Our target was a DUF4864 domain-containing protein from Elstera.

Target sequence: MVFSALKSRFSLLLVLLSLSFAGSLHAQTFSDADRTAIRGVIQAQMDAFARDDAPAAFGFATPSLQTQFGSPSRFLALVREAYAPVYRPGSVWFGALKSSDGTPVQMVHLTDSKGASVLAIYFMERQKDGGWRIAGCRLLQDPGLDS

Starting minibinder: EKKKNYPYFPYPKDSDGKYDPYQAKYLESRGYKKIKETDKYVVLKKDNLVIEISNKGVAMYEEE

Co-folded model of the target and the binder:
Amino acid sequence: MVFSALKSRFSLLLVLLSLSFAGSLHAQTFSDADRTAIRGVIQAQMDAFARDDAPAAFGFATPSLQTQFGSPSRFLALVREAYAPVYRPGSVWFGALKSSDGTPVQMVHLTDSKGASVLAIYFMERQKDGGWRIAGCRLLQDPGLDS
Amino acid sequence: EKKKNYPYFPYPKDSDGKYDPYQAKYLESRGYKKIKETDKYVVLKKDNLVIEISNKGVAMYEEE
């Protein structure tokens, strides 16, 4: 019947359109396990900095970052000189975990030794075994509480 | 003379090709002096320590 065939063609077209829209509406999410693991890695690295344990702190970096540095002691030296708010934070508060162009980003609000606010942005990488490692870190002025 | 440590502590995506001045201001507060600056990177020095900040990240080397 012509009426039945027309319905079938319209149904196929609507389904294809719906699939296109559904694909466009997907948002990247992080499980509770991912949130916990990412925070744990960052905290463990800060704990290693507190002990001046260069091998342990270096171990939380991605294999690519480890290869680039080649030396746990050089890694720690750079962190001590250029990343002092991460090396010796006053307070630590974990903010949003989100995706930036497909890269997981953990916001960490810190205070430095003088109590000034600092925003540390941790770029995270999931490993093949499901664990997480630190791919990079950027320090910014914390735009948080302007009031 | 200069021993460059090219390992950056990286930014995984292009951060618009410019460096962020916050970390340079922080280093200046710790006694570093800018010895070269463009809109894309800055080089700071204190004693024998040299730090470069760019859109790729932060690198450090020691001069002898």

All structures and binding effects here were computed rather than measured, and they may be mistaken.

The first step made the edits P7I and M60W, in the binder's first and fifth strands, and the predicted verdict was destabilizing for binding. Ile7 kept proline's contacts with the target's Gln68 and Phe69. Met60 had rested against target Ala77, Leu78 and Glu81, whereas the bulkier tryptophan met Arg74 and Leu78. Binder Phe9 also lost target Phe75 and Leu78, so the added bulk may have shifted the fit. The starting design remained the template, meaning the best design so far.

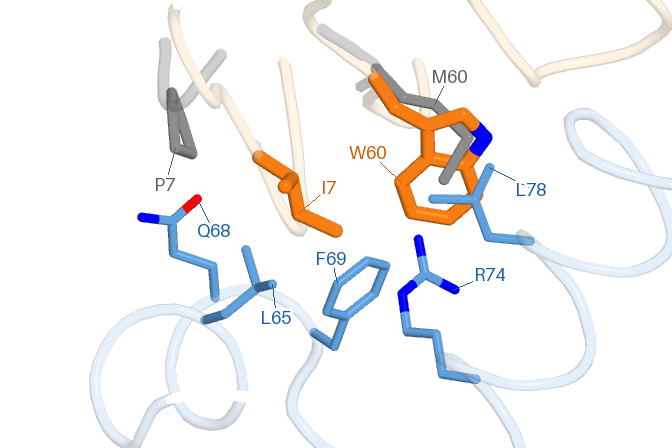
P7I and M60W near target Gln68, Phe69, Arg74 and Leu78, with old side chains gray, new ones orange and target residues blue. Dashes in these pictures mark polar contacts in a single prediction; the discussion ignores those that don't recur across predictions.

For the variant with N5E and P7L, predicted affinity fell relative to the template. In a binder loop, Glu5 turned a glancing contact with target Arg74 into a salt bridge. Leu7 reached target Arg74 and Leu78 but left Gln68, and binder Phe9 again lost target Phe75. The new charge pair apparently could not offset the rearrangement.

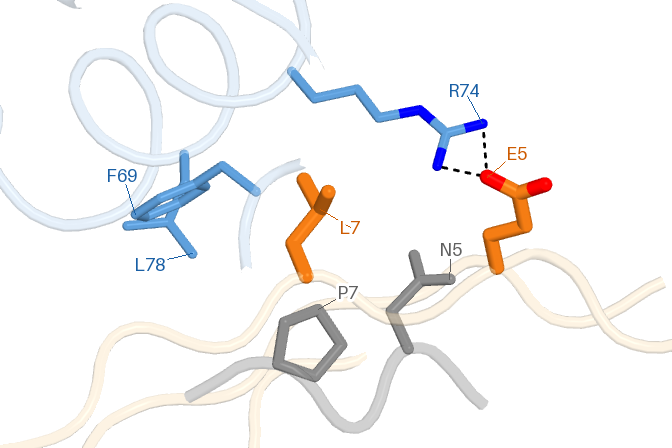
N5E and P7L beside target Phe69, Arg74 and Leu78.

Relative to the template, F9P with Y32N gave a far poorer predicted binder. Phe9, in the first strand, had nestled among the target's Leu65, Phe75, Leu78, Tyr83, Gly136 and Cys137, while the binder's loop residue Tyr32 hydrogen-bonded to target Glu81. The variant could not be placed reliably. Proline probably suited neither the strand nor that largely hydrophobic pocket, though both edits may have contributed.

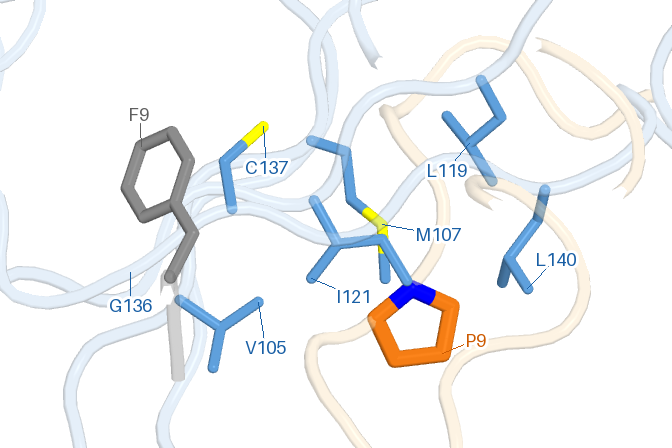
F9P with target residues including Ile121, Gly136 and Cys137.

The next step paired two loop edits, Y11M and Y32F, and was predicted to destabilize binding. Met11 lay against target Arg138 as tyrosine had. Phe32, lacking the hydroxyl, lost the hydrogen bond to target Glu81, which seemed the likelier cost.

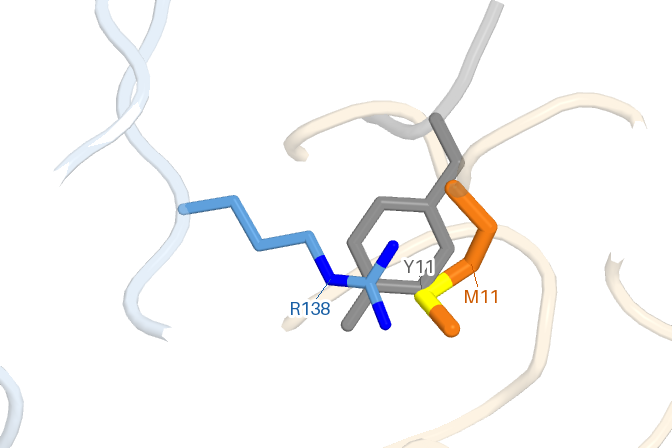
Y11M beside target Arg138.

With L27K, in the binder's first helix, modelled affinity dropped below the template's. Leucine had only grazed target Glu81 and Ala82, and the lysine variant had no dependable placement, so the contacts left this unexplained.

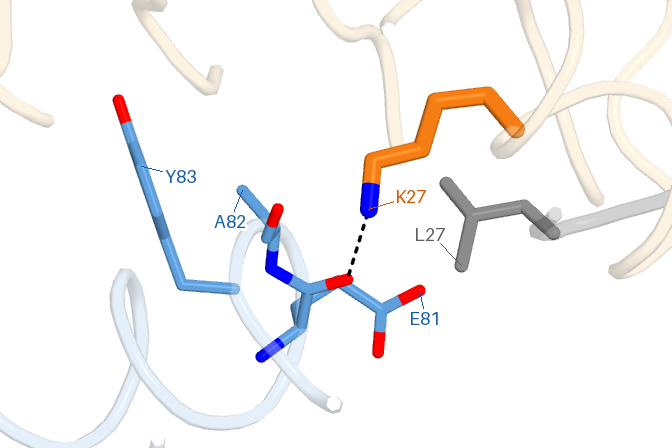
L27K near target Glu81, Ala82 and Tyr83.

Together, P7F and P10F in the first strand made a poorer predicted binder than the template. Phe10 gained packing and a backbone hydrogen bond with target Gln68, but Phe7 traded target Gln68 and Phe69 for Arg74. Binder Phe9 lost target Phe75 and Leu78, suggesting that the flanking rings disturbed its seating.

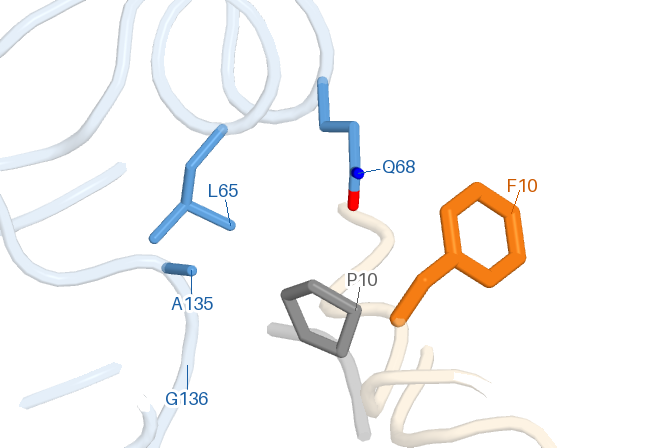
P10F among target Leu65, Gln68, Ala135 and Gly136.

For L49F with A59D, in the fourth and fifth strands, the computed verdict was strongly destabilizing for binding. Leu49 had leaned on target Glu81, and Ala59 had brushed target Leu78. No trustworthy complex emerged. Either a crowding ring or a charge near a hydrophobic surface could have been responsible.

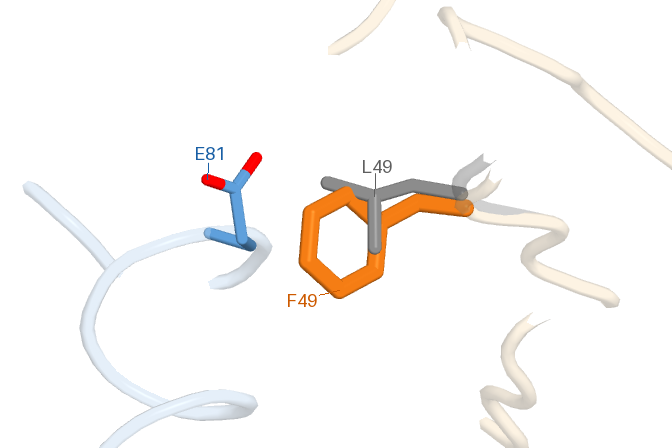
L49F beside target Glu81.

With P7F alone, predicted affinity fell against the template. The ring kept target Phe69 and swapped Gln68 for Arg74. Binder Phe9 lost target Phe75, and binder Asp20 lost its salt bridge to target Arg138. This step isolated position 7 and suggested that bulk there could disturb distant contacts.

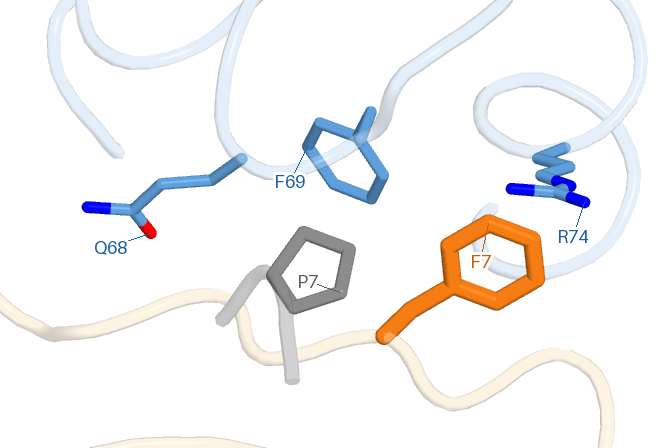
P7F beside target Gln68, Phe69 and Arg74.

Compared with the template, P10W made a weaker binder in the prediction. Like proline, tryptophan only skimmed the target around Ala135, Gly136 and Cys137. Neighbouring binder residues actually gained contacts, so the interface offered no clear explanation.

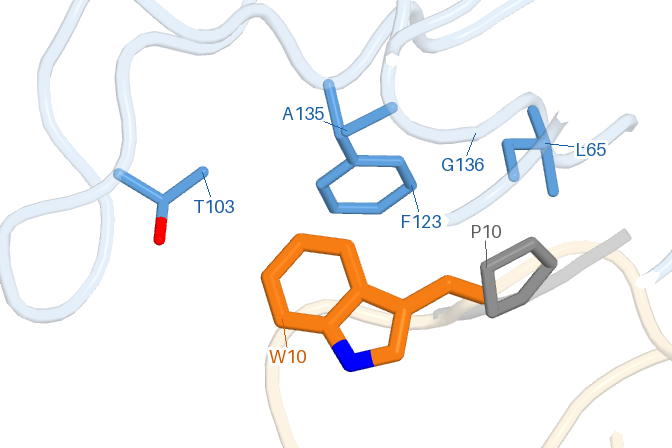
P10W near target Leu65, Phe123, Ala135 and Gly136.

Then came A59V and M60V in the fifth strand, a step predicted to destabilize binding severely. The variant's position on the target was uncertain. A short, branched valine probably could not match methionine's reach across target Ala77, Leu78 and Glu81, although enlarging binder Ala59 may also have mattered.

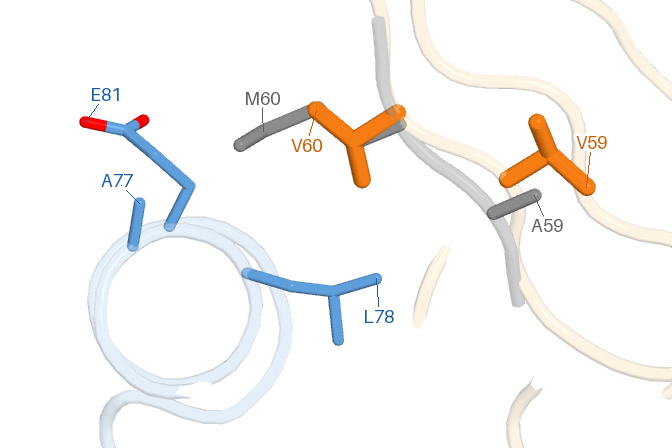
A59V and M60V near target Ala77, Leu78 and Glu81.

For the K46I variant, edited in the third strand, expected affinity declined from the template's. Lysine had been at the fringe of target Glu81, and isoleucine made no lasting contact. Removing a positive charge near that acid may have cost some attraction.

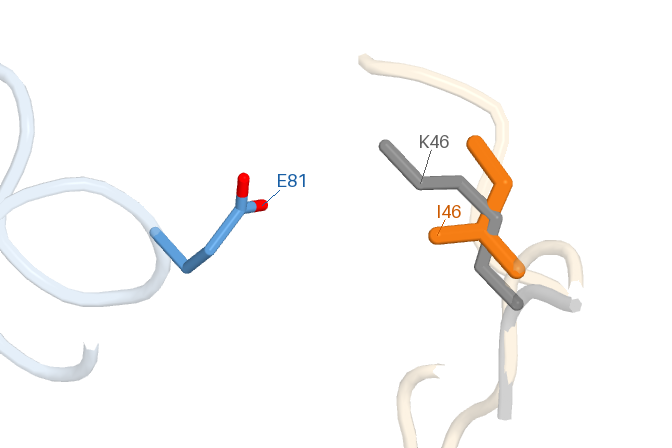
K46I near target Glu81.

Relative to the template, Y32F with K46L produced a much poorer predicted binder. No reliable bound arrangement was found. Together the edits removed a hydrogen-bond donor and a positive charge near target Glu81, consistent with that acid preferring polar partners.

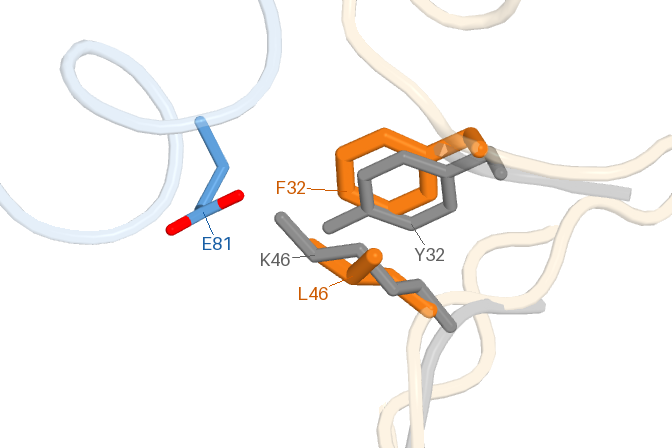
Y32F and K46L around target Glu81.

The step combining D20S and L49A came out as destabilizing for modelled binding. In a binder loop, Ser20 replaced the salt bridge to target Arg138 with a hydrogen bond to the backbone of target Leu139. The small Ala49 no longer reached target Glu81. Either loss could have accounted for the result.

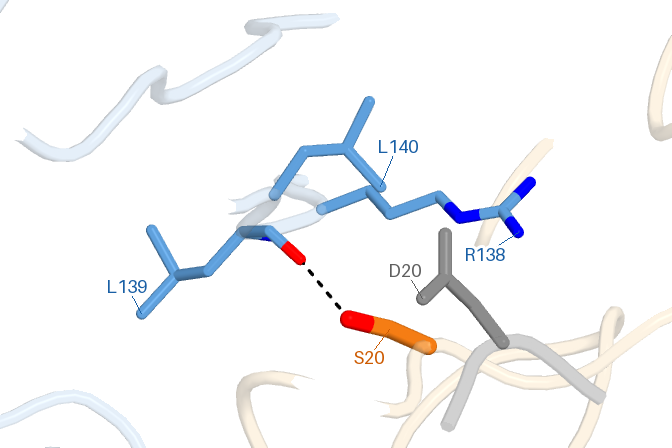
D20S beside target Arg138, Leu139 and Leu140.

With Y11Q and V58M, computed affinity fell far below the template's. Tyr11 had lain against target Arg138, and Val58, in the fifth strand, against target Tyr83. The new contacts could not be established, but losing a flat ring or lengthening a compact side chain might have spoiled the fit.

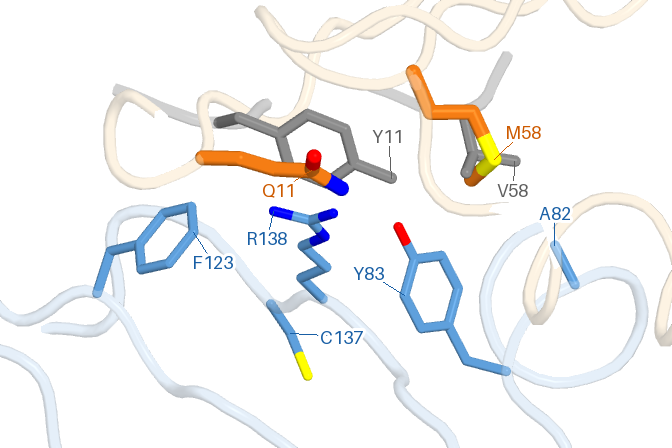
Y11Q and V58M near target Tyr83, Phe123 and Arg138.

Relative to the template, F9M with R30Q made a better predicted binder. Met9 retained phenylalanine's pocket contacts except target Leu65. Gln30, in the first helix, gave up arginine's hydrogen bonds to the target backbone at Arg80 and Glu81. Meanwhile, binder Tyr8 gained packing and a backbone hydrogen bond with target Gln68, and binder Gln23 reached target Leu139. Flexible methionine may have let the strand settle, though neither edit was tested alone. Both entered the template.

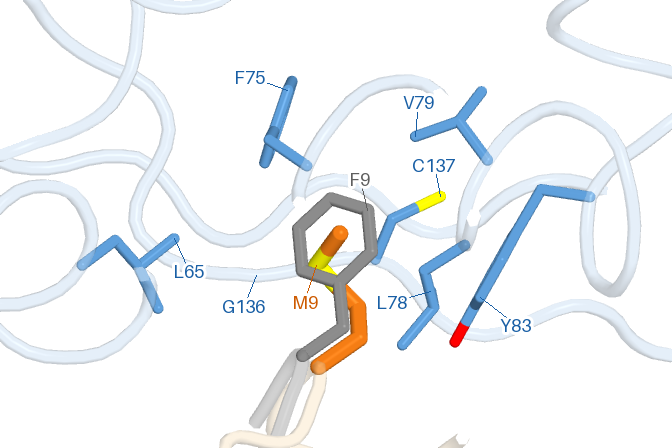
F9M among target Leu65, Phe75, Leu78, Tyr83 and Cys137.

For P7S with D14S, the predicted verdict was stabilizing for binding. Pro7 had been touching target Gln68, Phe69 and Arg74, and serine kept only Phe69. Binder Met9 exchanged target Phe75 and Leu78 for Leu65 and Phe69, while binder Tyr8 lost its hydrogen bond. In the following loop, Ser14 brushed target Arg138, where aspartate had made no stable contact. A small residue at 7 may have eased the fit, or removing the charge at 14 may have helped. Both edits were carried forward.

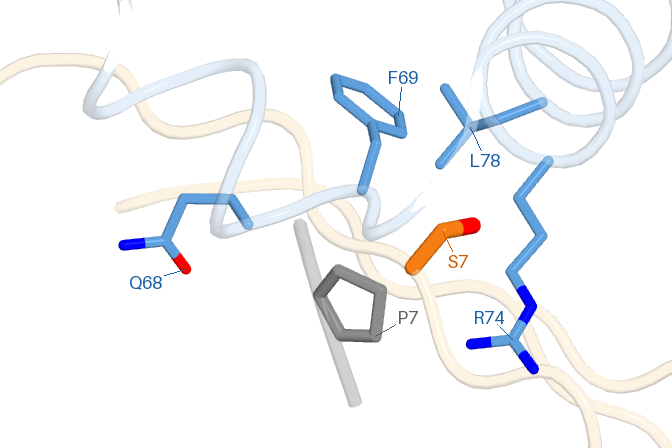
P7S near target Gln68, Phe69, Arg74 and Leu78.

For the Q23I variant, edited in the first helix, predicted affinity rose above the template's. Glutamine had hydrogen-bonded to the backbone of target Ala82 and touched Leu139. Isoleucine surrendered that bond and settled against target Ala82, Tyr83 and Leu139. This lone edit suggested that the patch rewarded hydrophobic coverage over a polar bond, and it joined the template.

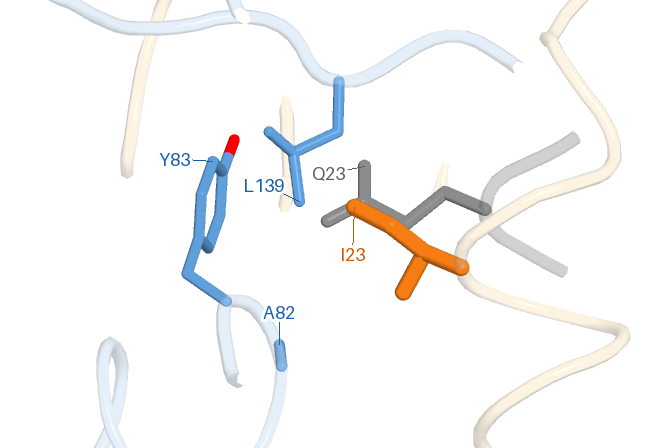
Q23I among target Ala82, Tyr83 and Leu139.

Against that template, S7Y with Y11D gave a far weaker predicted binder. Tyr7 touched only target Phe69, as serine had. Asp11 replaced ring packing on target Arg138 with a salt bridge, and binder Asp20 formed another with the same arginine. However, binder Tyr8 lost a backbone hydrogen bond to target Gln68 that the template had regained, and binder Asp20 and Tyr22 lost target Leu140 and Pro85, respectively. Charge pairing again seemed unable to rescue a disturbed fit.

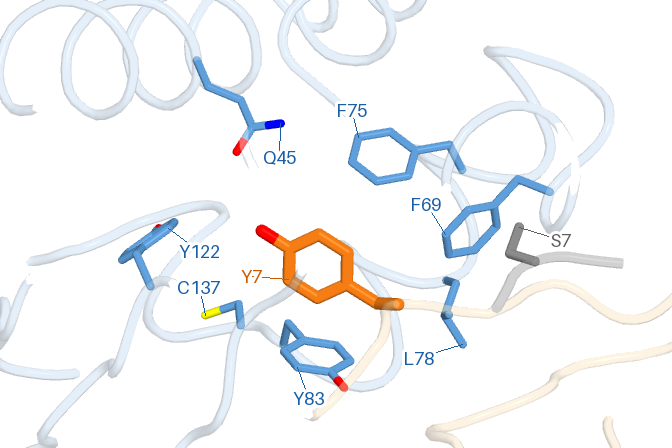
S7Y with target residues including Phe69, Phe75 and Leu78.

The step with Y11H and S29T was predicted to be roughly neutral for binding. His11 kept the contact with target Arg138 and added Phe123, and binder Asp20 gained a salt bridge to that arginine. Position 29, in the first helix, had no persistent contact before or after. One ring apparently could stand in for another at 11, and the template stayed unchanged.

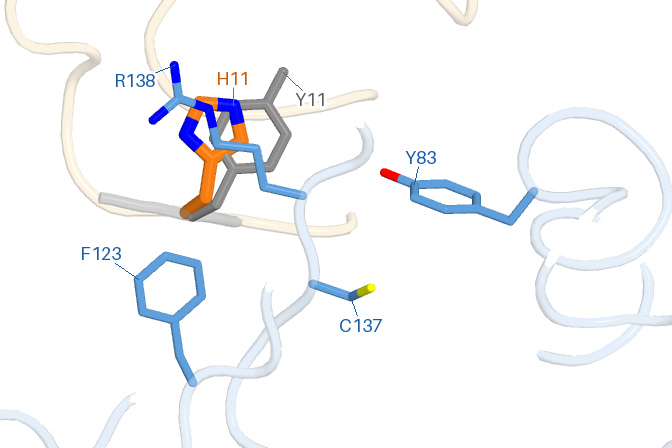
Y11H near target Phe123, Cys137 and Arg138.

The best design overall carried P7S, F9M, D14S, Q23I and R30Q. It was predicted to bind far better than the start, with a confidently modelled interface.

Final sequence: EKKKNYSYMPYPKSSDGKYDPYIAKYLESQGYKKIKETDKYVVLKKDNLVIEISNKGVAMYEEE

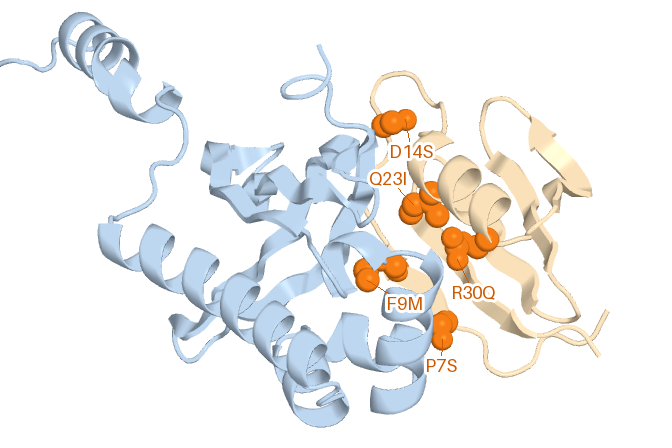
The final complex, with the target pale blue, the binder pale orange and side chains that differ from the start as orange spheres.

So what did this target want? The predictions favored hydrophobic side chains around its Tyr83, supplied by a flexible methionine at binder position 9, isoleucine at 23 and a compact valine at 58. Only Ile23 showed its benefit in isolation. They also favored a small residue at 7, beside the binder's Tyr8 and its backbone bond to target Gln68, and a tyrosine or histidine at 11 against target Arg138. Binder Tyr22, never edited, covered target Leu139 through Gln141 and hydrogen-bonded to Asp112. Around target Glu81, the preferred binder kept the hydroxyl of Tyr32, the charge of Lys46 and the packing of Leu49 and Met60.

Although much of the evidence came from paired edits, the predictions argued against bulk at binder positions 7 and 10, proline at 9, lysine at 27, anything larger than alanine at 59, and resizing 49 or 60. Nor did they favor new salt bridges bought at the expense of packing and backbone hydrogen bonds.